# Mutations in a nanobody designed against an AlpA family transcriptional regulator

The starting design was a nanobody (VHH) modelled against the helices and adjoining loops of an AlpA family transcriptional regulator from Gammaproteobacteria. All structures and binding outcomes described here were computed, not measured.

Target sequence: MRELRDDSLIDMKFMIEDAGYTAKYFYSQINAGKLPKPIKLGRTSRWMYADYQNWKRSFLSPLKNAS

Starting nanobody: QVQLQESGGGLVQPGGSLRLSCAASGFISSRSWMNWVRQAPGEGREWVSSIRWGTGTTYYADSVKGRFTIARDNVKNTLYLLMDSLKSDDTAVYYCARMQFGGGSDPGPDISWGQGTQVTVSS

Predicted structure:
């Protein structure tokens, strides 16, 4: 199993398998500004591993960065 | 439903050590994230450390890496936080939290919180 680092790139399939939500749910989180927009690599979308981990943790400390 | 109870907090001098415990009543799924979150007076909650219950994979905030160790005991259904080299900035109420993602299209994860245990680092 390859070790993931903060700057590793992950895809939608990874997030679905890790958290159990649908792609639709994750895109709703992106549209709401809670998960950062993907990095586009041609036709593919990627997220930084650190951004995904921060999204998960945001449920534990909401509004940490809120104005 | 899972109920969580923290213990092990107290008063300690800078450089000291403490071990926090979080006893869970109820089932903790192998896919759960067990977490330590702290809140200093007048501050928001700050994530400290997490462990994936089934795999034992651990995660730490940069502010505690190398000083804190998260661990679990599946038999006792208990989460631990071993804190070494404590500093005054570590003073906070420490909460245990179970985060279980609902899956599918559910709104957000199901989170259970403990009552918290006070850690005070002061000379």
């Amino acid at each position: 199993m390859r070790e993931l680092r903060d700057d590793s790139l992950i895809d939608m399939k990874f997030m679905i398998e890790d958290a159990g939500y649908t792609a639709k749910y994750f895109y709703s989180q992106i549209n709401a500004g809670k998960l950062p927009k993907p990095i586009k690599l041609g036709r593919t979308s990627r997220w930084m591993y650190a951004d995904y981990q921060n999204w998960k943790r945001s449920f534990l400390s909401p509004l940490k960065n809120a104005s | 439903q899972v109920q969580l109870q923290e213990s092990g907090g107290g008063l300690v001098q800078p450089g000291g050590s403490l071990r926090l415990s979080c006893a869970a009543s109820g089932f903790i799924s192998s896919r759960s994230w067990m977490n330590w979150v702290r809140q200093a007076p007048g501050e928001g909650r700050e994530w400290v450390s997490s462990i994936r219950w089934g795999t034992g994979t651990t995660y730490y905030a940069d502010s505690v890496k190398g000083r804190f160790t998260i661990a679990r005991d599946n038999v006792k259904n208990t989460l631990y936080l071993l804190m070494d080299s404590l500093k005054s900035d570590d003073t906070a109420v420490y909460y245990c939290a179970r985060m279980q993602f609902g899956g599918g299209s559910d709104p957000g994860p199901d989170i259970s919180w403990g009552q918290g245990t006070q850690v005070t680092v002061s000379s």

Residues are numbered sequentially along each chain, not by an antibody scheme. The nanobody surrounded target L60 with N35, V37, M99, I111 and W113, while its CDR3 backbone hydrogen-bonded to target G20, Y21, T22 and Y25. R52 in CDR2 formed a salt bridge with target D18. Each variant was compared with its parent, the best design up to that point, and only improvements were carried forward.

## S105D

CDR3 residue S105, which grazed target T22 and Y25, became aspartate. Judged against the parent, this conferred essentially no change in predicted binding. D105 hydrogen-bonded to T22, apparently without net benefit in this loop.

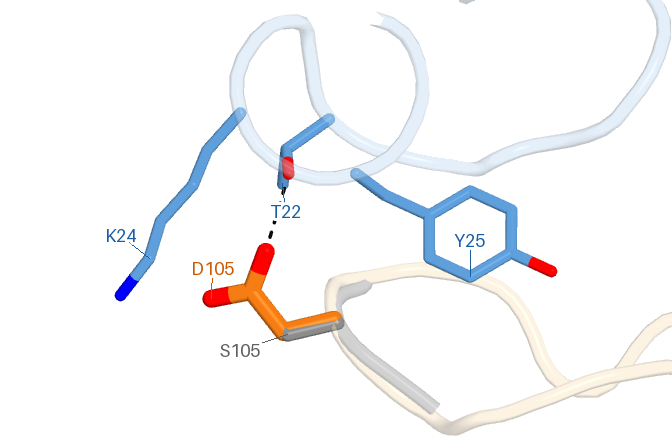
S105D beside target T22, K24 and Y25, with the old side chain gray, the new one orange and target residues blue. In every panel, a dashed line is a polar contact in that particular model; only those that persist from model to model count as bonds in the text.

## D106G

Glycine replaced CDR3 residue D106, which lightly touched target Y21 and Y25. The mutation was predicted to favor binding, and this variant became the parent. G106 made similarly marginal contact, so the gain may have come from greater backbone freedom or removal of an unpaired charge.

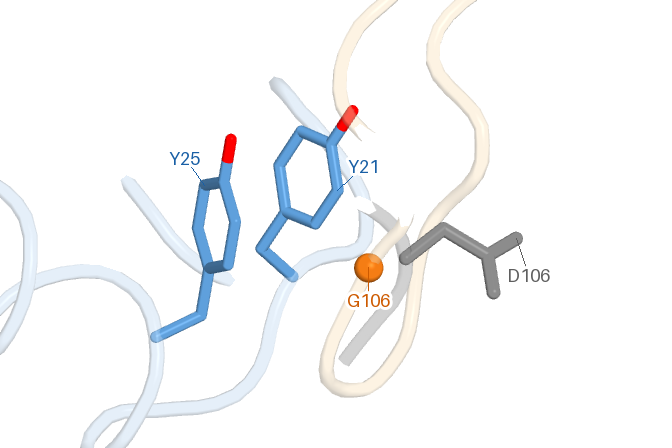
D106G with target Y21 and Y25.

## R31V

The binder was changed by R31V in CDR1, where arginine had hydrogen-bonded to the backbone of target E17 and D18. Predicted binding was impaired. Valine held no stable contact, probably because it is short and has no side-chain donor.

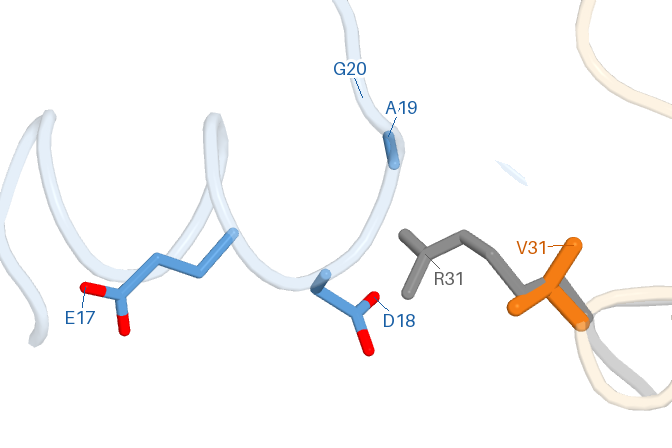
R31V with target E17, D18, A19 and G20.

## F101P

Proline replaced CDR3 residue F101, which rested against target A19, Y21, W55 and K56. Relative to the parent, modelled binding was about the same. P101 retained only Y21, but binder W33 gained contact with target D18 and A19, and R31 moved its hydrogen bonding to the A19 backbone. These adjustments may have offset the lost packing.

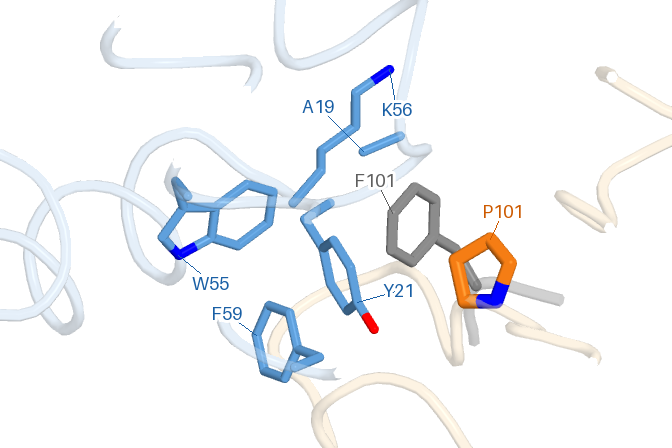
F101P with target A19, Y21, W55, K56 and F59.

## S105D with G106 present

S105, still grazing target T22 and Y25, was again changed to aspartate. The mutation was favorable for predicted binding and was carried forward. D105 made the same hydrogen bond to T22 as before, so that contact alone did not explain the difference. Aspartate may have been easier to accommodate once the neighboring negative charge of D106 was gone.

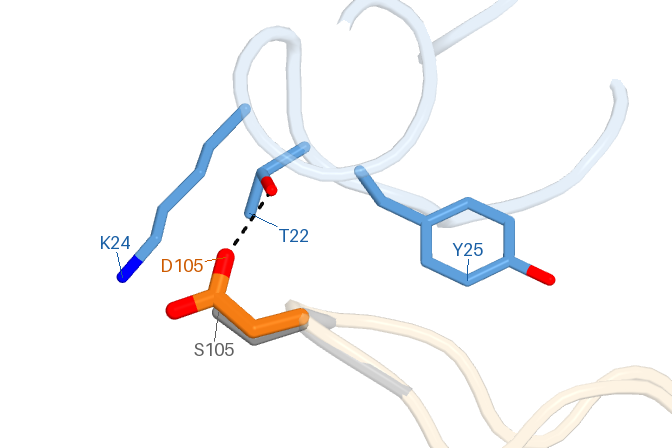
S105D with target T22, K24 and Y25.

## W33D and M99I

The binder received W33D in CDR1 and M99I in CDR3. Both old residues had contacted target K56, and M99 also L60. Computed binding was enhanced, making this variant the parent. D33 formed a salt bridge with K56, while I99 kept the L60 contact. Pairing an acid with lysine and a branched hydrocarbon with leucine plausibly helped, although their contributions could not be separated here.

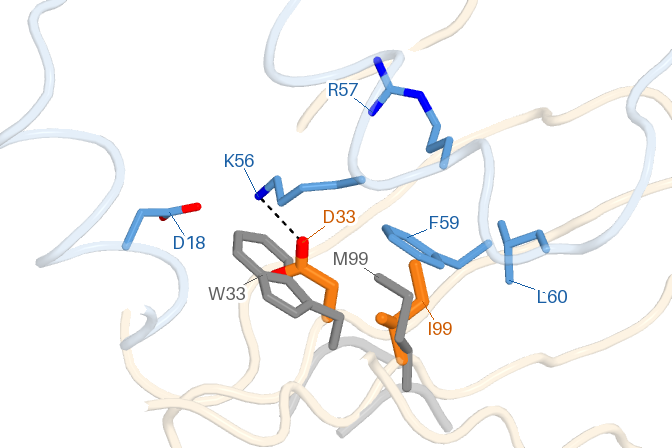
W33D and M99I with target D18, K56, R57, F59 and L60.

## F101K

Lysine replaced F101, which now lay against target A19, Y21 and K56. Compared with the parent, predicted binding was greatly diminished. The complex could not be modelled with confidence, leaving the new contacts unknown. Since proline had been tolerated earlier, a positive charge on a largely nonpolar patch near K56 was a likelier cause than loss of the ring alone.

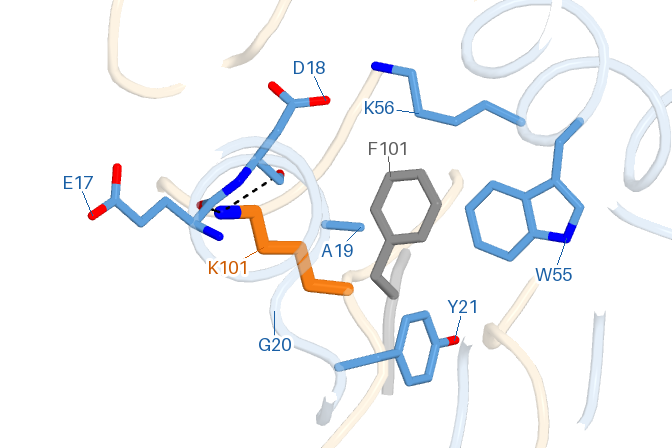
F101K with target residues including A19, Y21, W55 and K56.

## Q100L

CDR3 residue Q100, which had no persistent target contact, became leucine. The mutation was predicted to be unfavorable for binding. L100 also made none, but framework residues E43, R45 and E46 lost contacts that the parent made with target K64. Local contacts did not explain this result, which suggested an indirect effect.

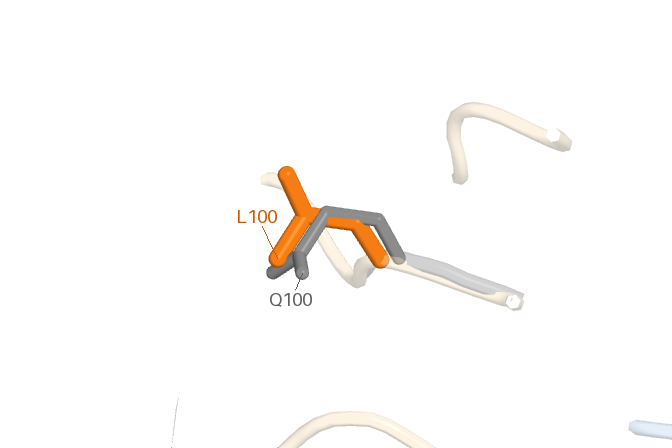
Q100L, with no target residue near enough to be drawn.

## R52N and P109Y

This variant combined R52N, at the salt bridge to target D18, with P109Y, where CDR3 met target F59. A large impairment of modelled binding followed. N52 still hydrogen-bonded to D18, and Y109 touched F59 and L63, but the salt bridge was gone and binder D33 lay close to the like-charged D18. Bonds to target K64 were also lost. Uncompensated negative charge was a plausible cause, though neither mutation was tested alone.

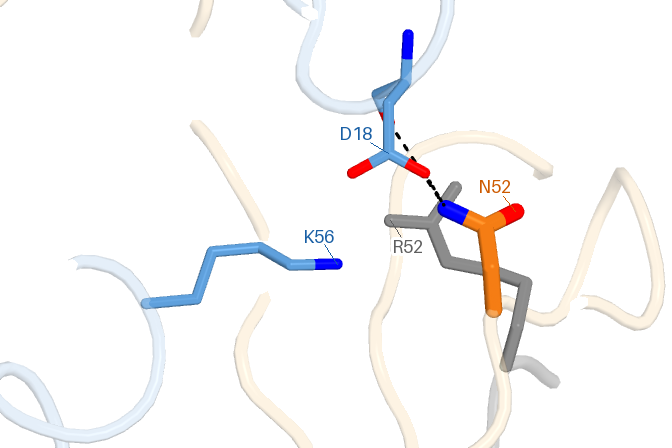
R52N with target D18 and K56.

## D33G

Glycine replaced D33, the salt-bridge partner of target K56. Judged against the parent, this conferred much weaker predicted binding. G33 had no lasting target contact, and framework bonds to target K64 disappeared. The result supported a role for the charge pair, although glycine may also have loosened CDR1.

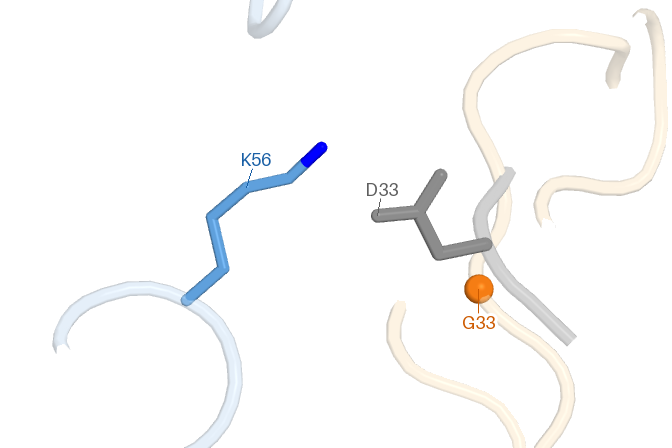
D33G with target K56.

## N35M

CDR1 residue N35, which sat against target L60, became methionine. The mutation was roughly neutral for computed binding. M35 leaned on target R57 instead, perhaps exchanging one packing contact for another of similar value.

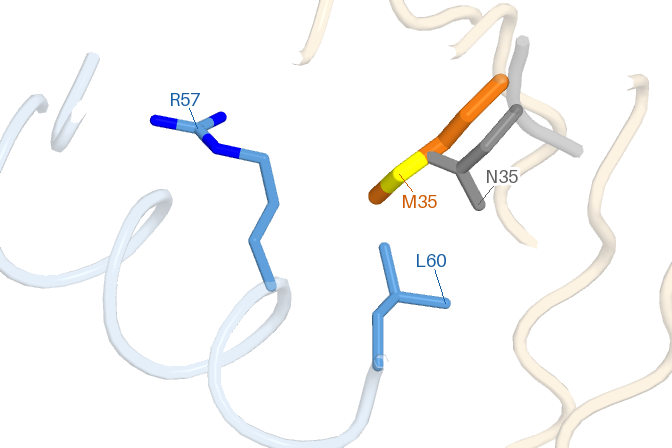
N35M with target R57 and L60.

## R31S and G103R

The binder was changed by R31S and G103R. R31 had lain along target D18, A19 and G20, while G103 in CDR3 skirted A19, G20 and Y21. Predicted binding declined. S31 lost stable contact and R103 only brushed G20 and Y21, although binder D105 gained a salt bridge with target K24. The decline was consistent with R31V, but a cost from G103R could not be excluded.

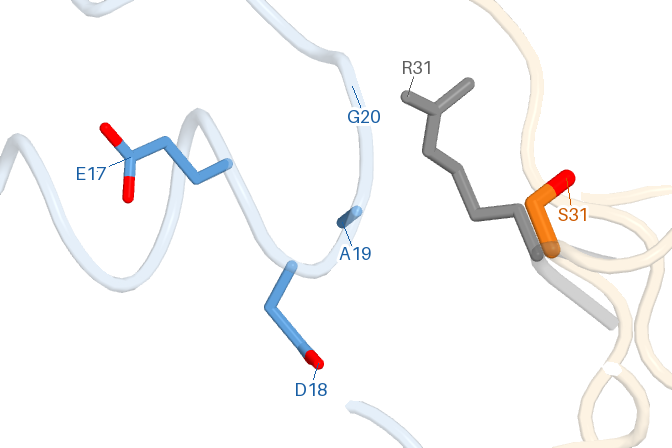
R31S with target E17, D18, A19 and G20.

## G104H

Histidine replaced CDR3 residue G104, whose backbone hydrogen-bonded to target G20 and T22. Against the parent, modelled binding showed little change. H104 preserved those bonds, probably because they required no particular side chain.

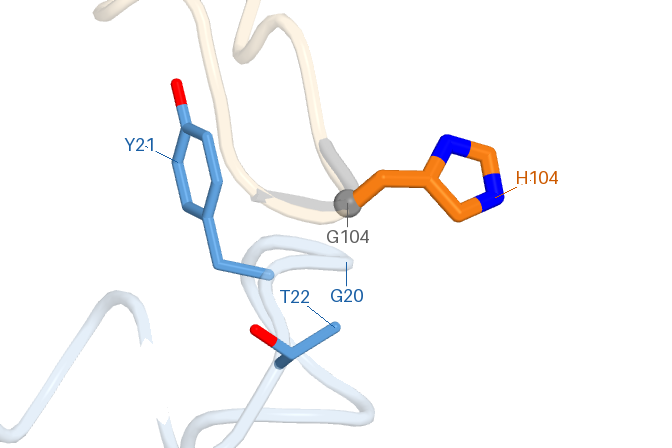
G104H with target G20, Y21 and T22.

## G106D

G106, in marginal contact with target Y21 and Y25, was reverted to aspartate. This was unfavorable for predicted binding. D106 remained peripheral, but binder P107 lost its backbone hydrogen bond to Y21. Together with the earlier gain from D106G, this suggested that glycine let the loop settle more favorably.

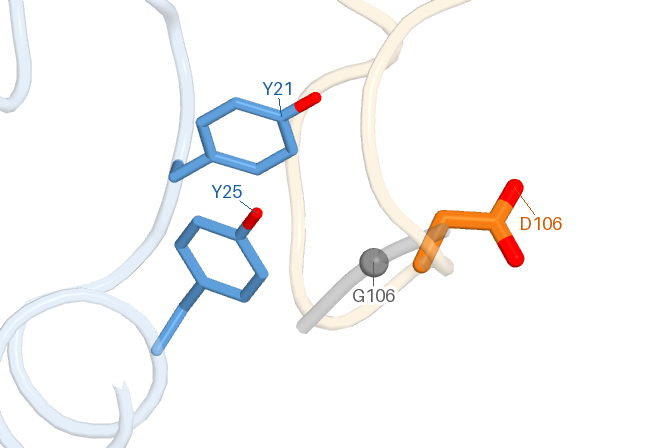
G106D with target Y21 and Y25.

## Y59E and I111F

The variant carried Y59E in CDR2 and I111F in CDR3. Y59 had hydrogen-bonded to target D6 and covered Y49, Q53 and R57, while I111 contacted target F59 and L60. Computed binding was impaired. E59 engaged only Y49, by packing and hydrogen bonding, and F111 scarcely reached F59. Framework contacts with target K64 were also lost. Reduced packing at either site could have been responsible.

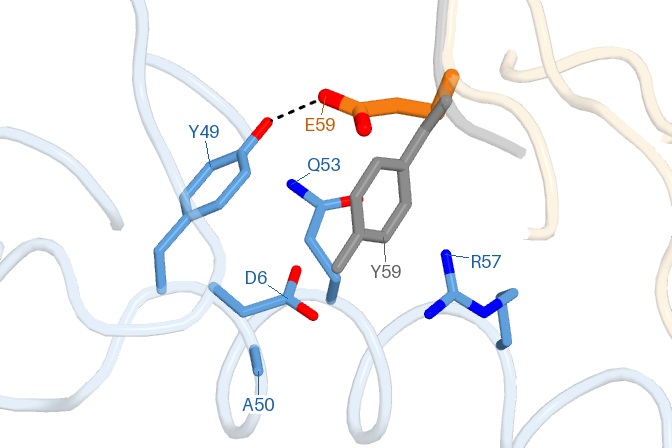
Y59E with target D6, Y49, A50, Q53 and R57.

## F101P and D105Y

F101P was paired with D105Y. F101 had contacted target A19, Y21 and K56, and D105 had hydrogen-bonded to T22. Relative to the parent, the pair conferred greatly diminished predicted binding. The nanobody shifted, leaving P101 grazing target E17 and D18 and Y105 grazing Y21, while binder R31 lost its packing. The earlier neutrality of F101P cast suspicion on D105Y or the combination, although that test had used a different parent.

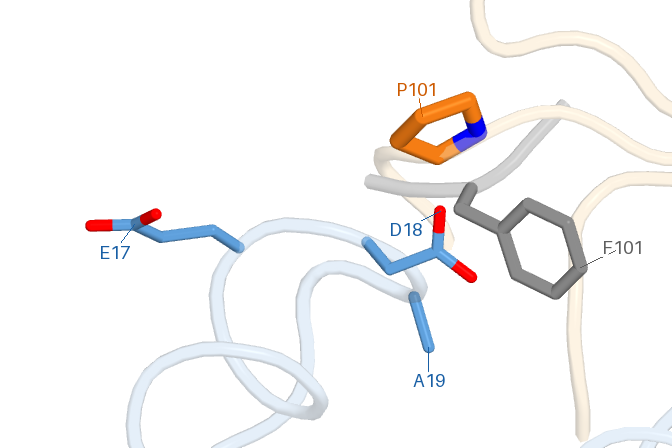
F101P with target E17, D18 and A19, with the old binder superimposed on the new pose.

## I99M and I111Y

I99M and I111Y altered CDR3 residues that both contacted target L60, with I111 also against F59. The pair was strongly unfavorable for modelled binding. M99 contacted target K56 in place of L60, while Y111 kept the packing of I111 and hydrogen-bonded to the K56 backbone. Binder N35 lost L60, and framework bonds to target K64 broke. Disturbed packing around L60 may have outweighed the new bond, but neither mutation was isolated.

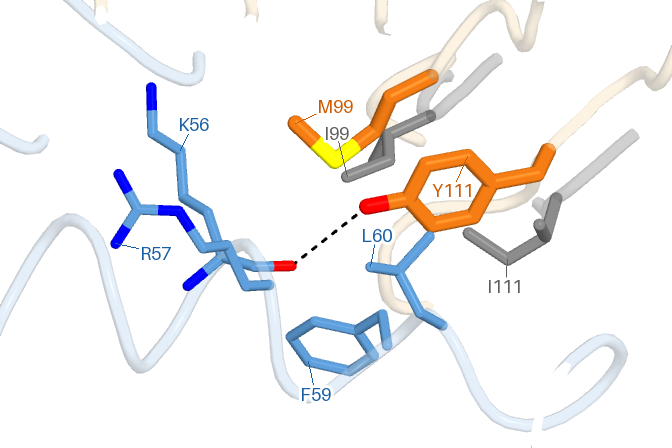
I99M and I111Y with target K56, R57, F59 and L60.

## The design carrying W33D, M99I, S105D and D106G

The best design overall was predicted to bind far better than the starting nanobody, and its interface was modelled with moderate confidence.

Final sequence: QVQLQESGGGLVQPGGSLRLSCAASGFISSRSDMNWVRQAPGEGREWVSSIRWGTGTTYYADSVKGRFTIARDNVKNTLYLLMDSLKSDDTAVYYCARIQFGGGDGPGPDISWGQGTQVTVSS

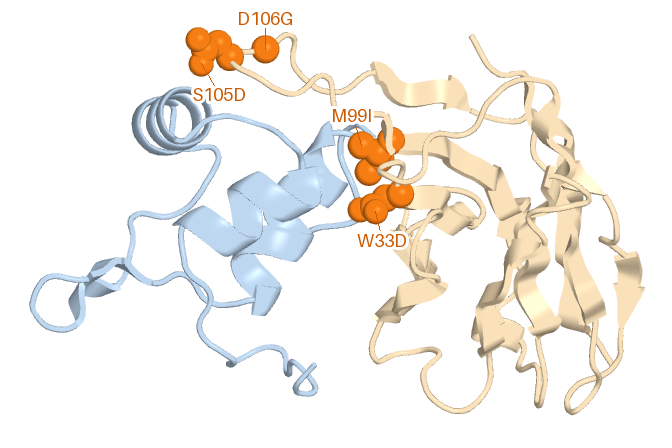
The final complex, with the target pale blue, the binder pale orange and side chains that differ from the start as orange spheres.

## What the target favored in a binder

The predictions favored complementary charges at neighboring sites: aspartate at binder position 33 for target K56 and, on less direct evidence, arginine at 52 for target D18. They also favored the long side chain of R31 along target D18 to G20. Target F59 and L60 were best served by nonpolar packing from binder I99, P109, I111 and W113, while binder Y59 spanned target Y49, Q53 and R57. Those packing positions were changed only in pairs or not at all, so their individual requirements remained uncertain.

In CDR3, the predictions favored a nonpolar residue at 101 and aspartate at 105 beside glycine at 106. Position 104 bonded through its backbone and tolerated histidine. Changes to avoid included lysine at 101, leucine at 100, glycine at 33, aspartate at 106 and short side chains at 31, and both variants with an aromatic residue at 111 fared worse. Many variants with weaker predicted binding also lost framework contacts with target K64, suggesting that a new local contact was worth little unless the rest of the interface stayed seated.